The target was an S26 family signal peptidase from Streptomyces.

Target sequence: MYEDGARVLVHRGGRIAVGRIVVLERPAPGVTWPLPSVDRAASSRAVAARQWIIKRVAAVPGDPAPLDRVPGLDRTEGSVVPPGRLVLLGDNPTNSYDSRQAGYFPVERVLSTVVGR

Starting minibinder: HNPTFKYKIKITALKNKNGKKNYYLITITPIGGGPPGKISPEQFEQVLEAAIQVLLQMPDDEEEDEEDEEEVEEELEEVVEEEEVEVEVEQQQ

The two are predicted to dock like this:
Amino acid sequence: MYEDGARVLVHRGGRIAVGRIVVLERPAPGVTWPLPSVDRAASSRAVAARQWIIKRVAAVPGDPAPLDRVPGLDRTEGSVVPPGRLVLLGDNPTNSYDSRQAGYFPVERVLSTVVGR
Amino acid sequence: HNPTFKYKIKITALKNKNGKKNYYLITITPIGGGPPGKISPEQFEQVLEAAIQVLLQMPDDEEEDEEDEEEVEEELEEVVEEEEVEVEVEQQQ
């Protein structure tokens, strides 16, 4: 009896929620995005011209900022995740560039969500 | 040269009950270089990133706004569009 392969559903434009994996545009060094964000109406060519990464949502705007779990967050920005910002973590903590180093990520750079177990 | 792990990625476009094609099923199956039938969390992240690059290059039909608060309880129908690719994942030096 063989185990099945991993199966996930990807929803284009799905709701961003804690625990979900999101697809976001890879930032340039210094957590910057030199080009305008890609929206849902963008052509397949425009989407393919960008680089995309995945991260897991640890906190969304309005949540308590997880300052004890994510030491890279700026404590001077308050105890609550600001509007338009996300706390994102890679599932491999030893080999991920995520909020542990970069702090908050902008919501507008998220393209898709992964819905699944 | 780092060891490489090979995975088979199958991407299937699905329709919900309303006939909209806004879900994609990604199936990831190990085929070489690593333990059979299992994917470590670290490898899963890398392979899923590669699968998403393939997905994002697939042709789009019209997109409509849609709520996604429902779980995968909806009845989904397989659409004819499928793509299979092999990806190799290396450890960084």
């Amino acid at each position: 009896m063989y185990e099945d392969g991993a199966r996930v559903l990807v929803h284009r434009g799905g709701r961003i929620a804690v625990g979900r994996i999101v697809v976001l545009e890879r930032p340039a060094p210094g957590v910057t995005w030199p080009l305008p964000s890609v929206d849902r109406a963008a052509s397949s060519r425009a989407v393919a011209a960008r680089q995309w990464i995945i991260k897991r949502v640890a906190a969304v705007p309005g949540d308590p900022a997880p300052l004890d779990r994510v030491p890279g967050l700026d404590r001077t920005e308050g105890s609550v995740v600001p509007p338009g910002r996300l706390v994102l973590l890679g599932d491999n903590p030893t080999n991920s560039y995520d909020s542990r180093q970069a702090g908050y990520f902008p919501v507008e750079r998220v393209l898709s969500t992964v819905v699944g177990r | 040269h780092n060891p490489t792990f090979k995975y088979k990625i199958k991407i299937t476009a699905l329709k919900n009950k309303n006939g909209k094609k806004n879900y994609y099923l990604i199936t990831i199956t190990p085929i070489g270089g690593g333990p059979p039938g299992k994917i470590s969390p670290e490898q899963f992240e890398q392979v899923l990133e590669a699968a998403i690059q393939v997905l994002l290059q697939m042709p789009d039909d019209e997109e409509e706004d849609e709520e996604d608060e429902e779980e995968v309880e909806e009845e989904l129908e397989e659409v004819v569009e499928e793509e299979e690719v092999e990806v190799e994942v290396e450890q960084q030096q």

All structures and binding effects described here came from prediction, and none was measured.

A first look at the binder replacement Q46F predicted little effect on binding. Neither glutamine nor phenylalanine kept steady contact with the target from this position in the first helix, so the ring apparently had nothing to grip. The starting design remained the running best.

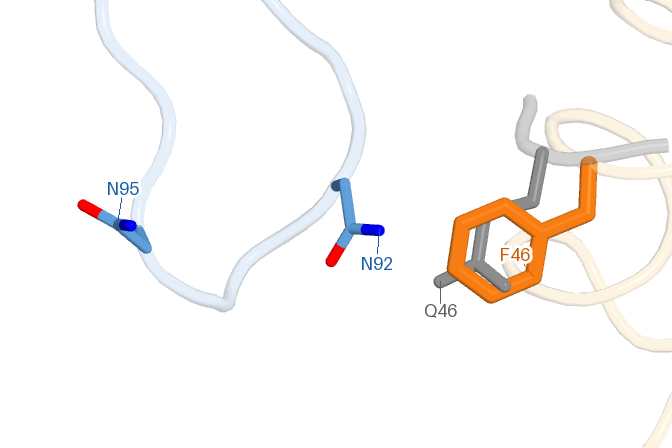
Q46F near target N92 and N95, with the old side chain in gray, the new one in orange and target residues in blue. These views use one predicted model apiece and draw its polar contacts as dashes; the text follows the consensus of the predictions, so the two can differ.

With Y24L, the binder's predicted hold on the target was about unchanged. The pose shifted, however: position 24, in the second strand, moved its backbone hydrogen bonding from target V10 to V8, while binder N22 took over at V10. The strand seemed able to pair in another register at little cost. Y24 stayed.

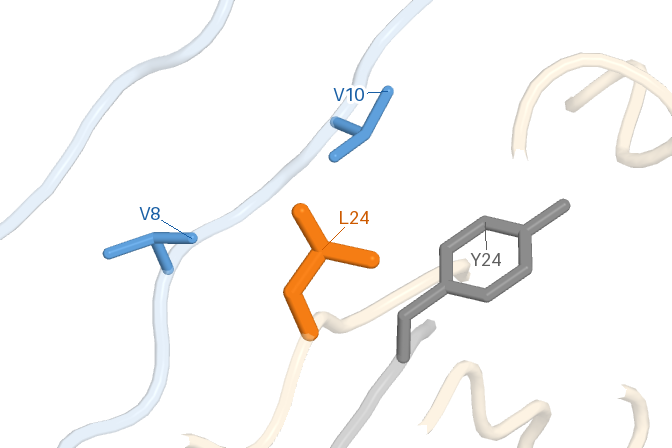
Y24L with target V8 and V10, the old binder laid onto the new pose.

The computed verdict on E63K+E73Q was neutral. Binder E63 had formed a salt bridge with target R12, and E73 had only grazed target R117. Neither new loop residue engaged the target consistently, which suggested that the salt bridge was dispensable. The pair was not kept.

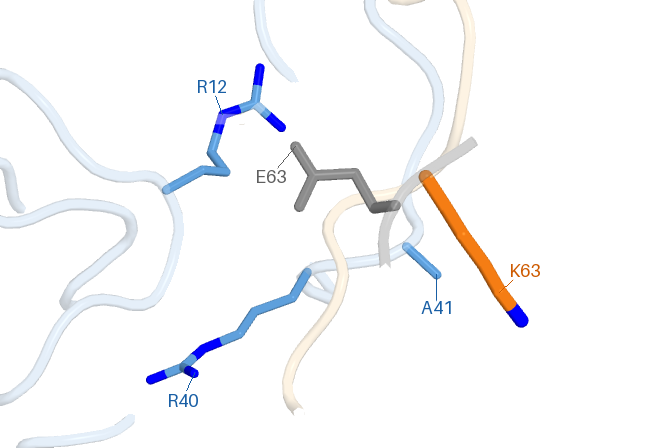
E63K with target R12, R40 and A41.

The E45Q variant was predicted to bind about as well as the running best. Like the glutamate, this helix glutamine lay against target I54, and it added a hydrogen bond to the backbone of target N92. That brought no evident benefit, perhaps because water competes for such bonds, and E45 was retained.

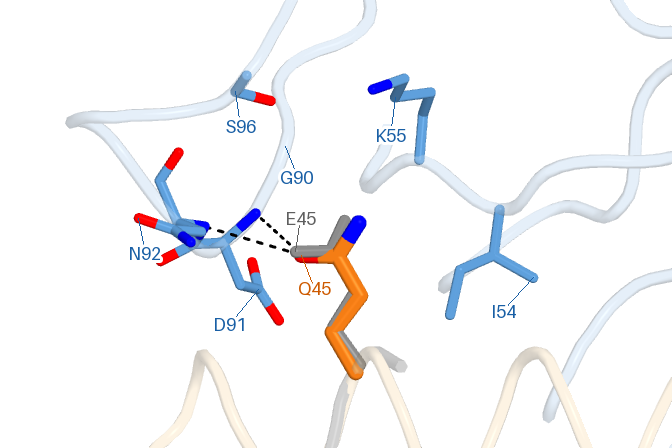
E45Q with target I54, K55, D91 and N92.

On a first look, L48I+Q92E seemed to hurt predicted binding. Binder L48 had rested on target I54 from the helix, whereas Q92, in the tail, had no lasting contact. The variant could not be placed reliably on the target and was dropped. Isoleucine's branch near the backbone may have fitted the helix poorly, but the two replacements were not separated.

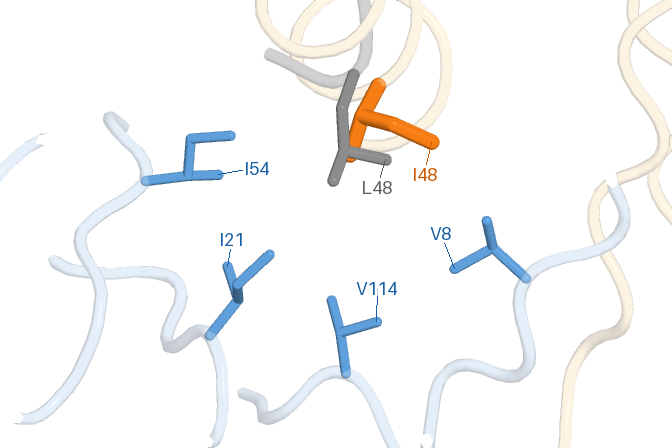
L48I with target V8, I21, I54 and V114.

With Q57M, the modelled hold stayed much the same. Glutamine had leaned on target A48 from the end of the binder helix, and methionine only brushed target S44 and A48. A greasier side chain probably buried too little here to matter, and Q57 stayed.

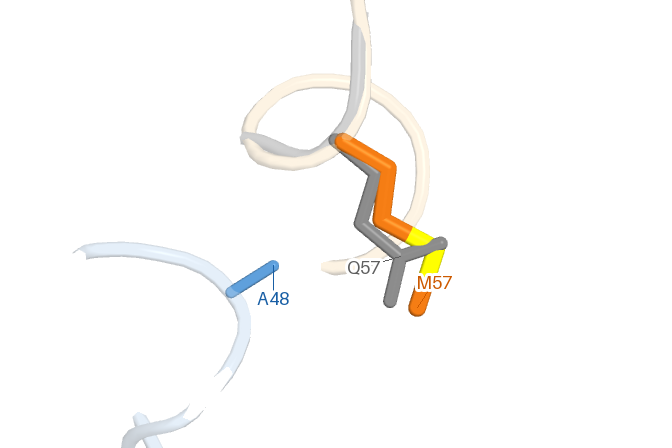
Q57M beside target A48.

For T12F+P35K, the predicted verdict was neutral. Binder positions 12, in the first strand, and 35, in a loop, had no regular contact with the target before or after. Binder Q57 lost touch with target A48 at no apparent cost. The starting design was still the running best.

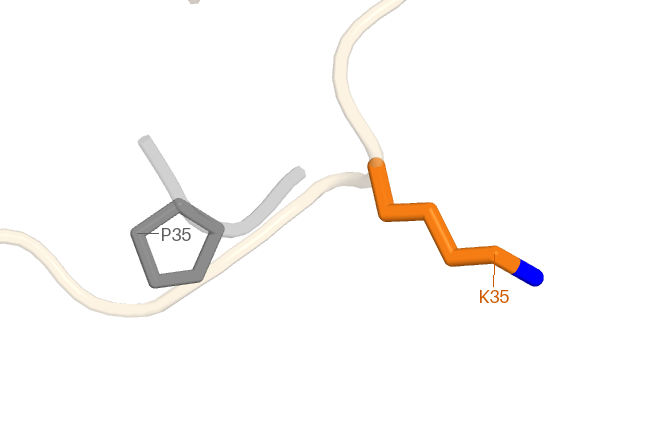
P35K, with the old binder laid onto the new pose and no target residue close enough to draw.

The D60Y variant bound the target better in the prediction. In the loop after the binder helix, aspartate had made a salt bridge with target R12, and tyrosine lay against that arginine instead. Binder E62 also gained contact with target A41. A broad ring can cover an arginine's chain and flat charged end, which may have been worth more than an exposed ion pair. This variant became the running best.

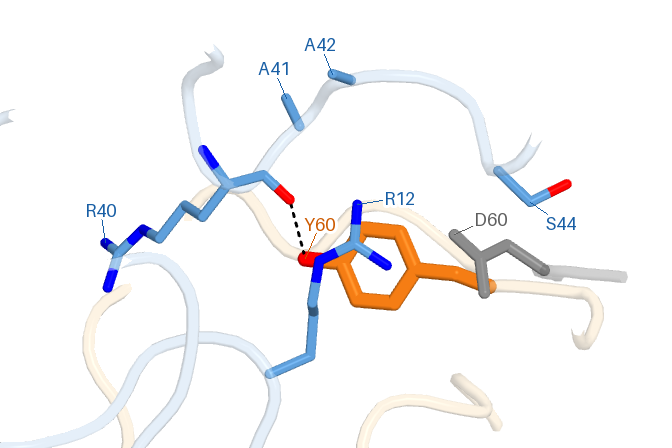
D60Y with target R12, R40, A41, A42 and S44.

Added to that design, E45K appeared to leave predicted binding unaffected. Lysine kept the contact with target I54, although it brought a positive charge close to target K55. Since glutamate, glutamine and lysine all served, the carbon stem they share probably mattered more than the tip. The replacement was not kept.

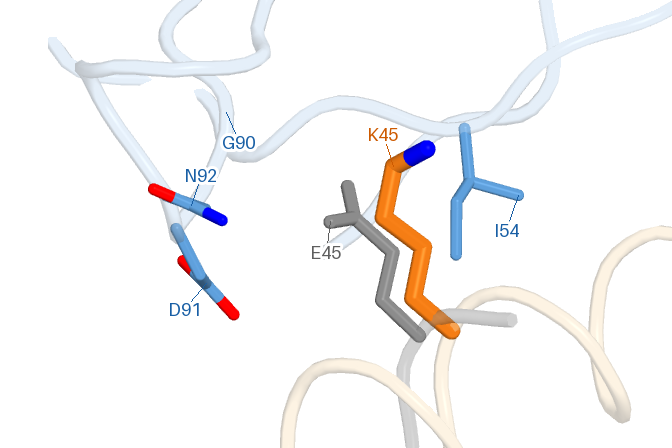
E45K with target I54, G90, D91 and N92.

With Y60E, the predicted hold loosened. Glutamate restored a salt bridge to target R12 in place of the ring contact, while binder E62 lost target A41, and binder Y23 and L25 lost contacts with target H11 and R7. Both acids had now fared worse than tyrosine, suggesting that covering R12 counted for more than matching its charge. Y60 stayed.

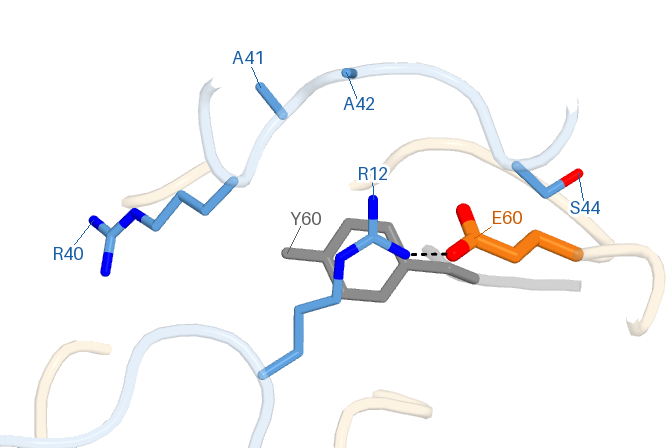
Y60E with target R12, R40, A41, A42 and S44.

The modelled verdict on E62M was neutral. Both side chains touched target A41 from the binder loop, and Y60 gained hydrogen bonds to target R12 and the A42 backbone. A small alanine may have offered methionine little extra surface to bury. The running best was unchanged.

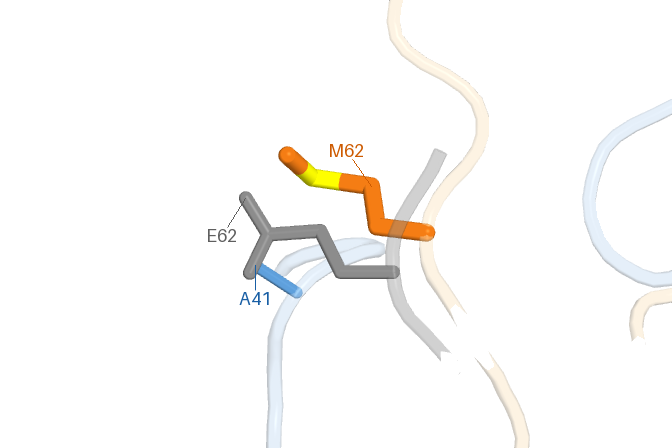
E62M beside target A41.

The F44L+Q53M variant was expected to bind worse. Binder F44 had reached both Y2 and V8 of the target, but leucine reached only Y2. Further along the helix, methionine touched target W52 but could not make glutamine's hydrogen bond to its backbone. Binder E49 also lost its bond to the target I54 backbone. Either replacement could have been responsible, and neither was kept.

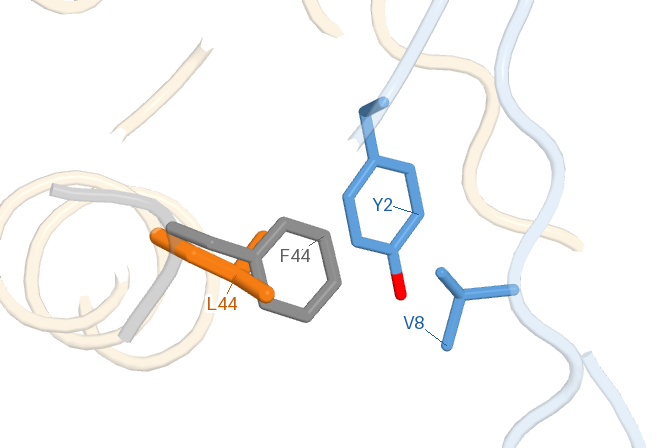
F44L with target Y2 and V8.

A first look at L55F suggested harm to predicted binding. Phenylalanine sat against target V10 from the helix, as leucine had, and binder I52 gained contact with target I54. These contacts did not explain the loss, though the rigid ring may have fitted the space less comfortably. L55 stayed.

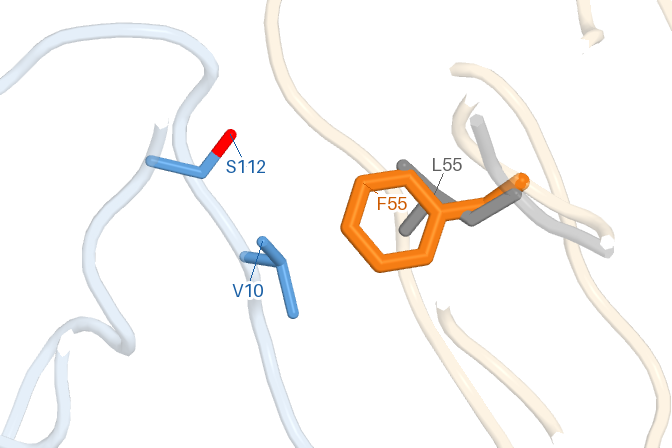
L55F with target V10 and S112.

With L56Y, the computed hold tightened. Leucine had touched target V47 and W52. From the same helix position, tyrosine also reached target R12, V23 and L111, and hydrogen-bonded to S112. The site appeared to have room for a ring with a polar tip, enough to outweigh the loss of binder Q53's bond to the target W52 backbone. The design carrying D60Y+L56Y became the running best.

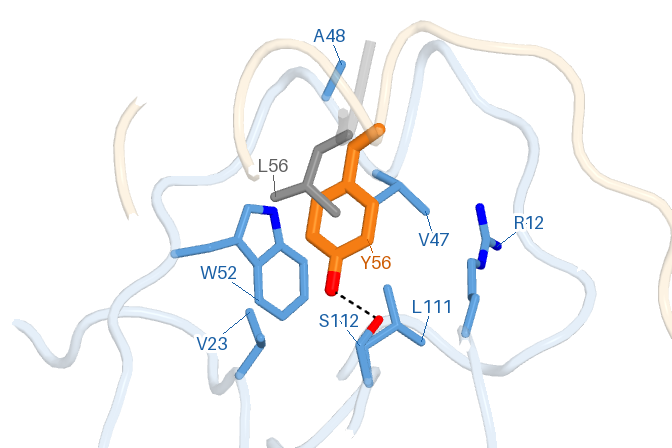
L56Y with target R12, V23, V47, W52, L111 and S112.

For I28H, the computed verdict was neutral. In the binder's second strand, I28 had paired backbone to backbone with target G5 and A6. Histidine hydrogen-bonded to the G5 backbone and rested against A6, so one way of holding this stretch seemingly substituted for another. I28 was retained.

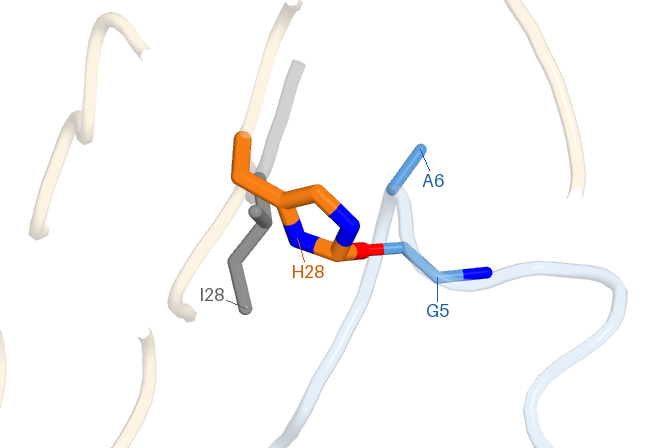
I28H with target G5 and A6.

The Y60Q variant was predicted to bind worse. Glutamine hydrogen-bonded to target R12 and, through its backbone, to target S44, but the ring's contact with R12 was gone, as was that of binder Y56. As with the acids, polar bonding apparently could not replace aromatic cover. Y60 was kept.

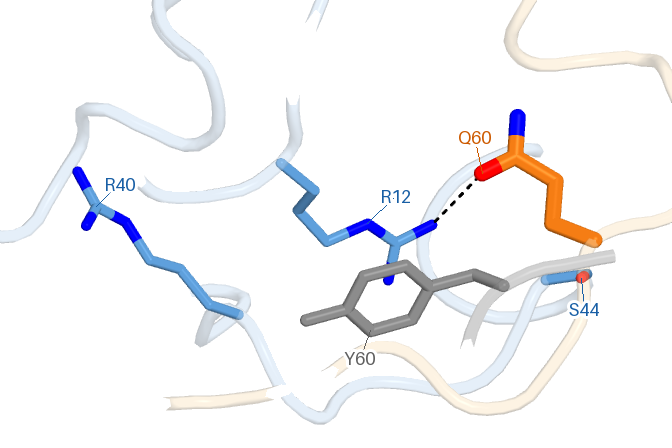
Y60Q with target R12, R40 and S44.

On a first look, F44V seemed to weaken predicted binding. Valine fell out of steady contact where phenylalanine had bridged target Y2 and V8, and binder I39 also lost Y2. Together with the earlier leucine variant, this suggested that the position needed the ring's reach, and this time the replacement stood alone. F44 stayed.

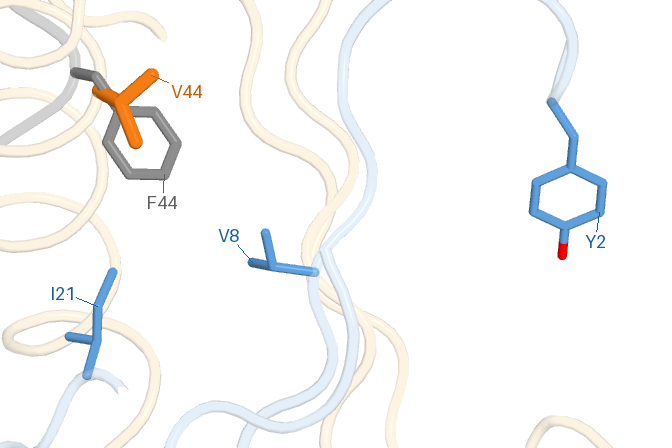
F44V with target Y2, V8 and I21.

With P30R+E49L, the predicted hold tightened greatly. At the end of the binder's second strand, proline had rested against target D4, and arginine made a backbone hydrogen bond to it. In the helix, glutamate had touched target I53 and I54 and bonded to the I54 backbone, whereas leucine nestled against target W52 and I54. Binder Y24, L25 and I26 gained contacts with target R12, L9 and V8, although Y56 lost V23 and W52. Removing a charge from a greasy patch and freeing the backbone from proline were both plausible benefits, but neither was tested alone. Both were carried forward.

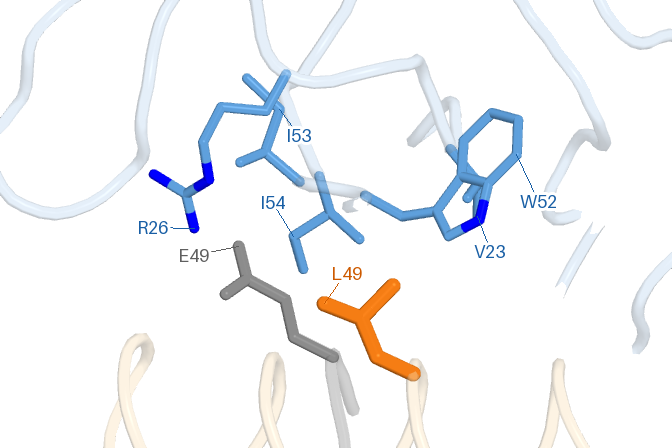
E49L with target V23, R26, W52, I53 and I54.

The best design overall carried P30R+E49L+L56Y+D60Y. It was predicted to bind far better than the start, with a confidently modelled interface.

Final sequence: HNPTFKYKIKITALKNKNGKKNYYLITITRIGGGPPGKISPEQFEQVLLAAIQVLYQMPYDEEEDEEDEEEVEEELEEVVEEEEVEVEVEQQQ

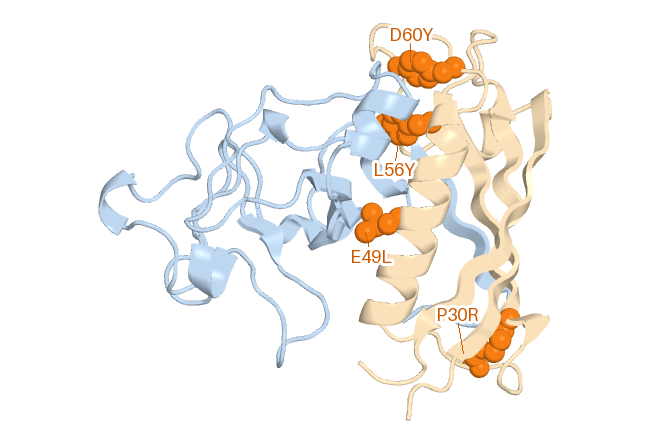
The final complex, with the target in pale blue, the binder in pale orange and side chains that differ from the start as orange spheres.

The predictions favored a binder that laid a strand along target G5 to R12, with backbone pairing at binder positions 22, 24, 26 and 28, and a helix over the adjoining hydrophobic surface. On that helix they favored a large aromatic at 44 to span target Y2, V8, I21 and I54, and leucines at 48 against I54, at 49 against W52 and I54, and at 55 against V10. The evidence for L48 and L49, like that for R30 beside target D4, came only from paired replacements.

Around target R12, the predictions favored tyrosine at binder positions 56 and 60, the first also reaching target V47, L111 and S112, the second lying against R40 and A41. They argued against shrinking position 44, putting phenylalanine at 55, or trading the ring at 60 for an acid or amide. Replacements at 45, 57 and 62, or at positions out of contact, offered little, and an added hydrogen bond or salt bridge was not in itself a sign of better predicted binding.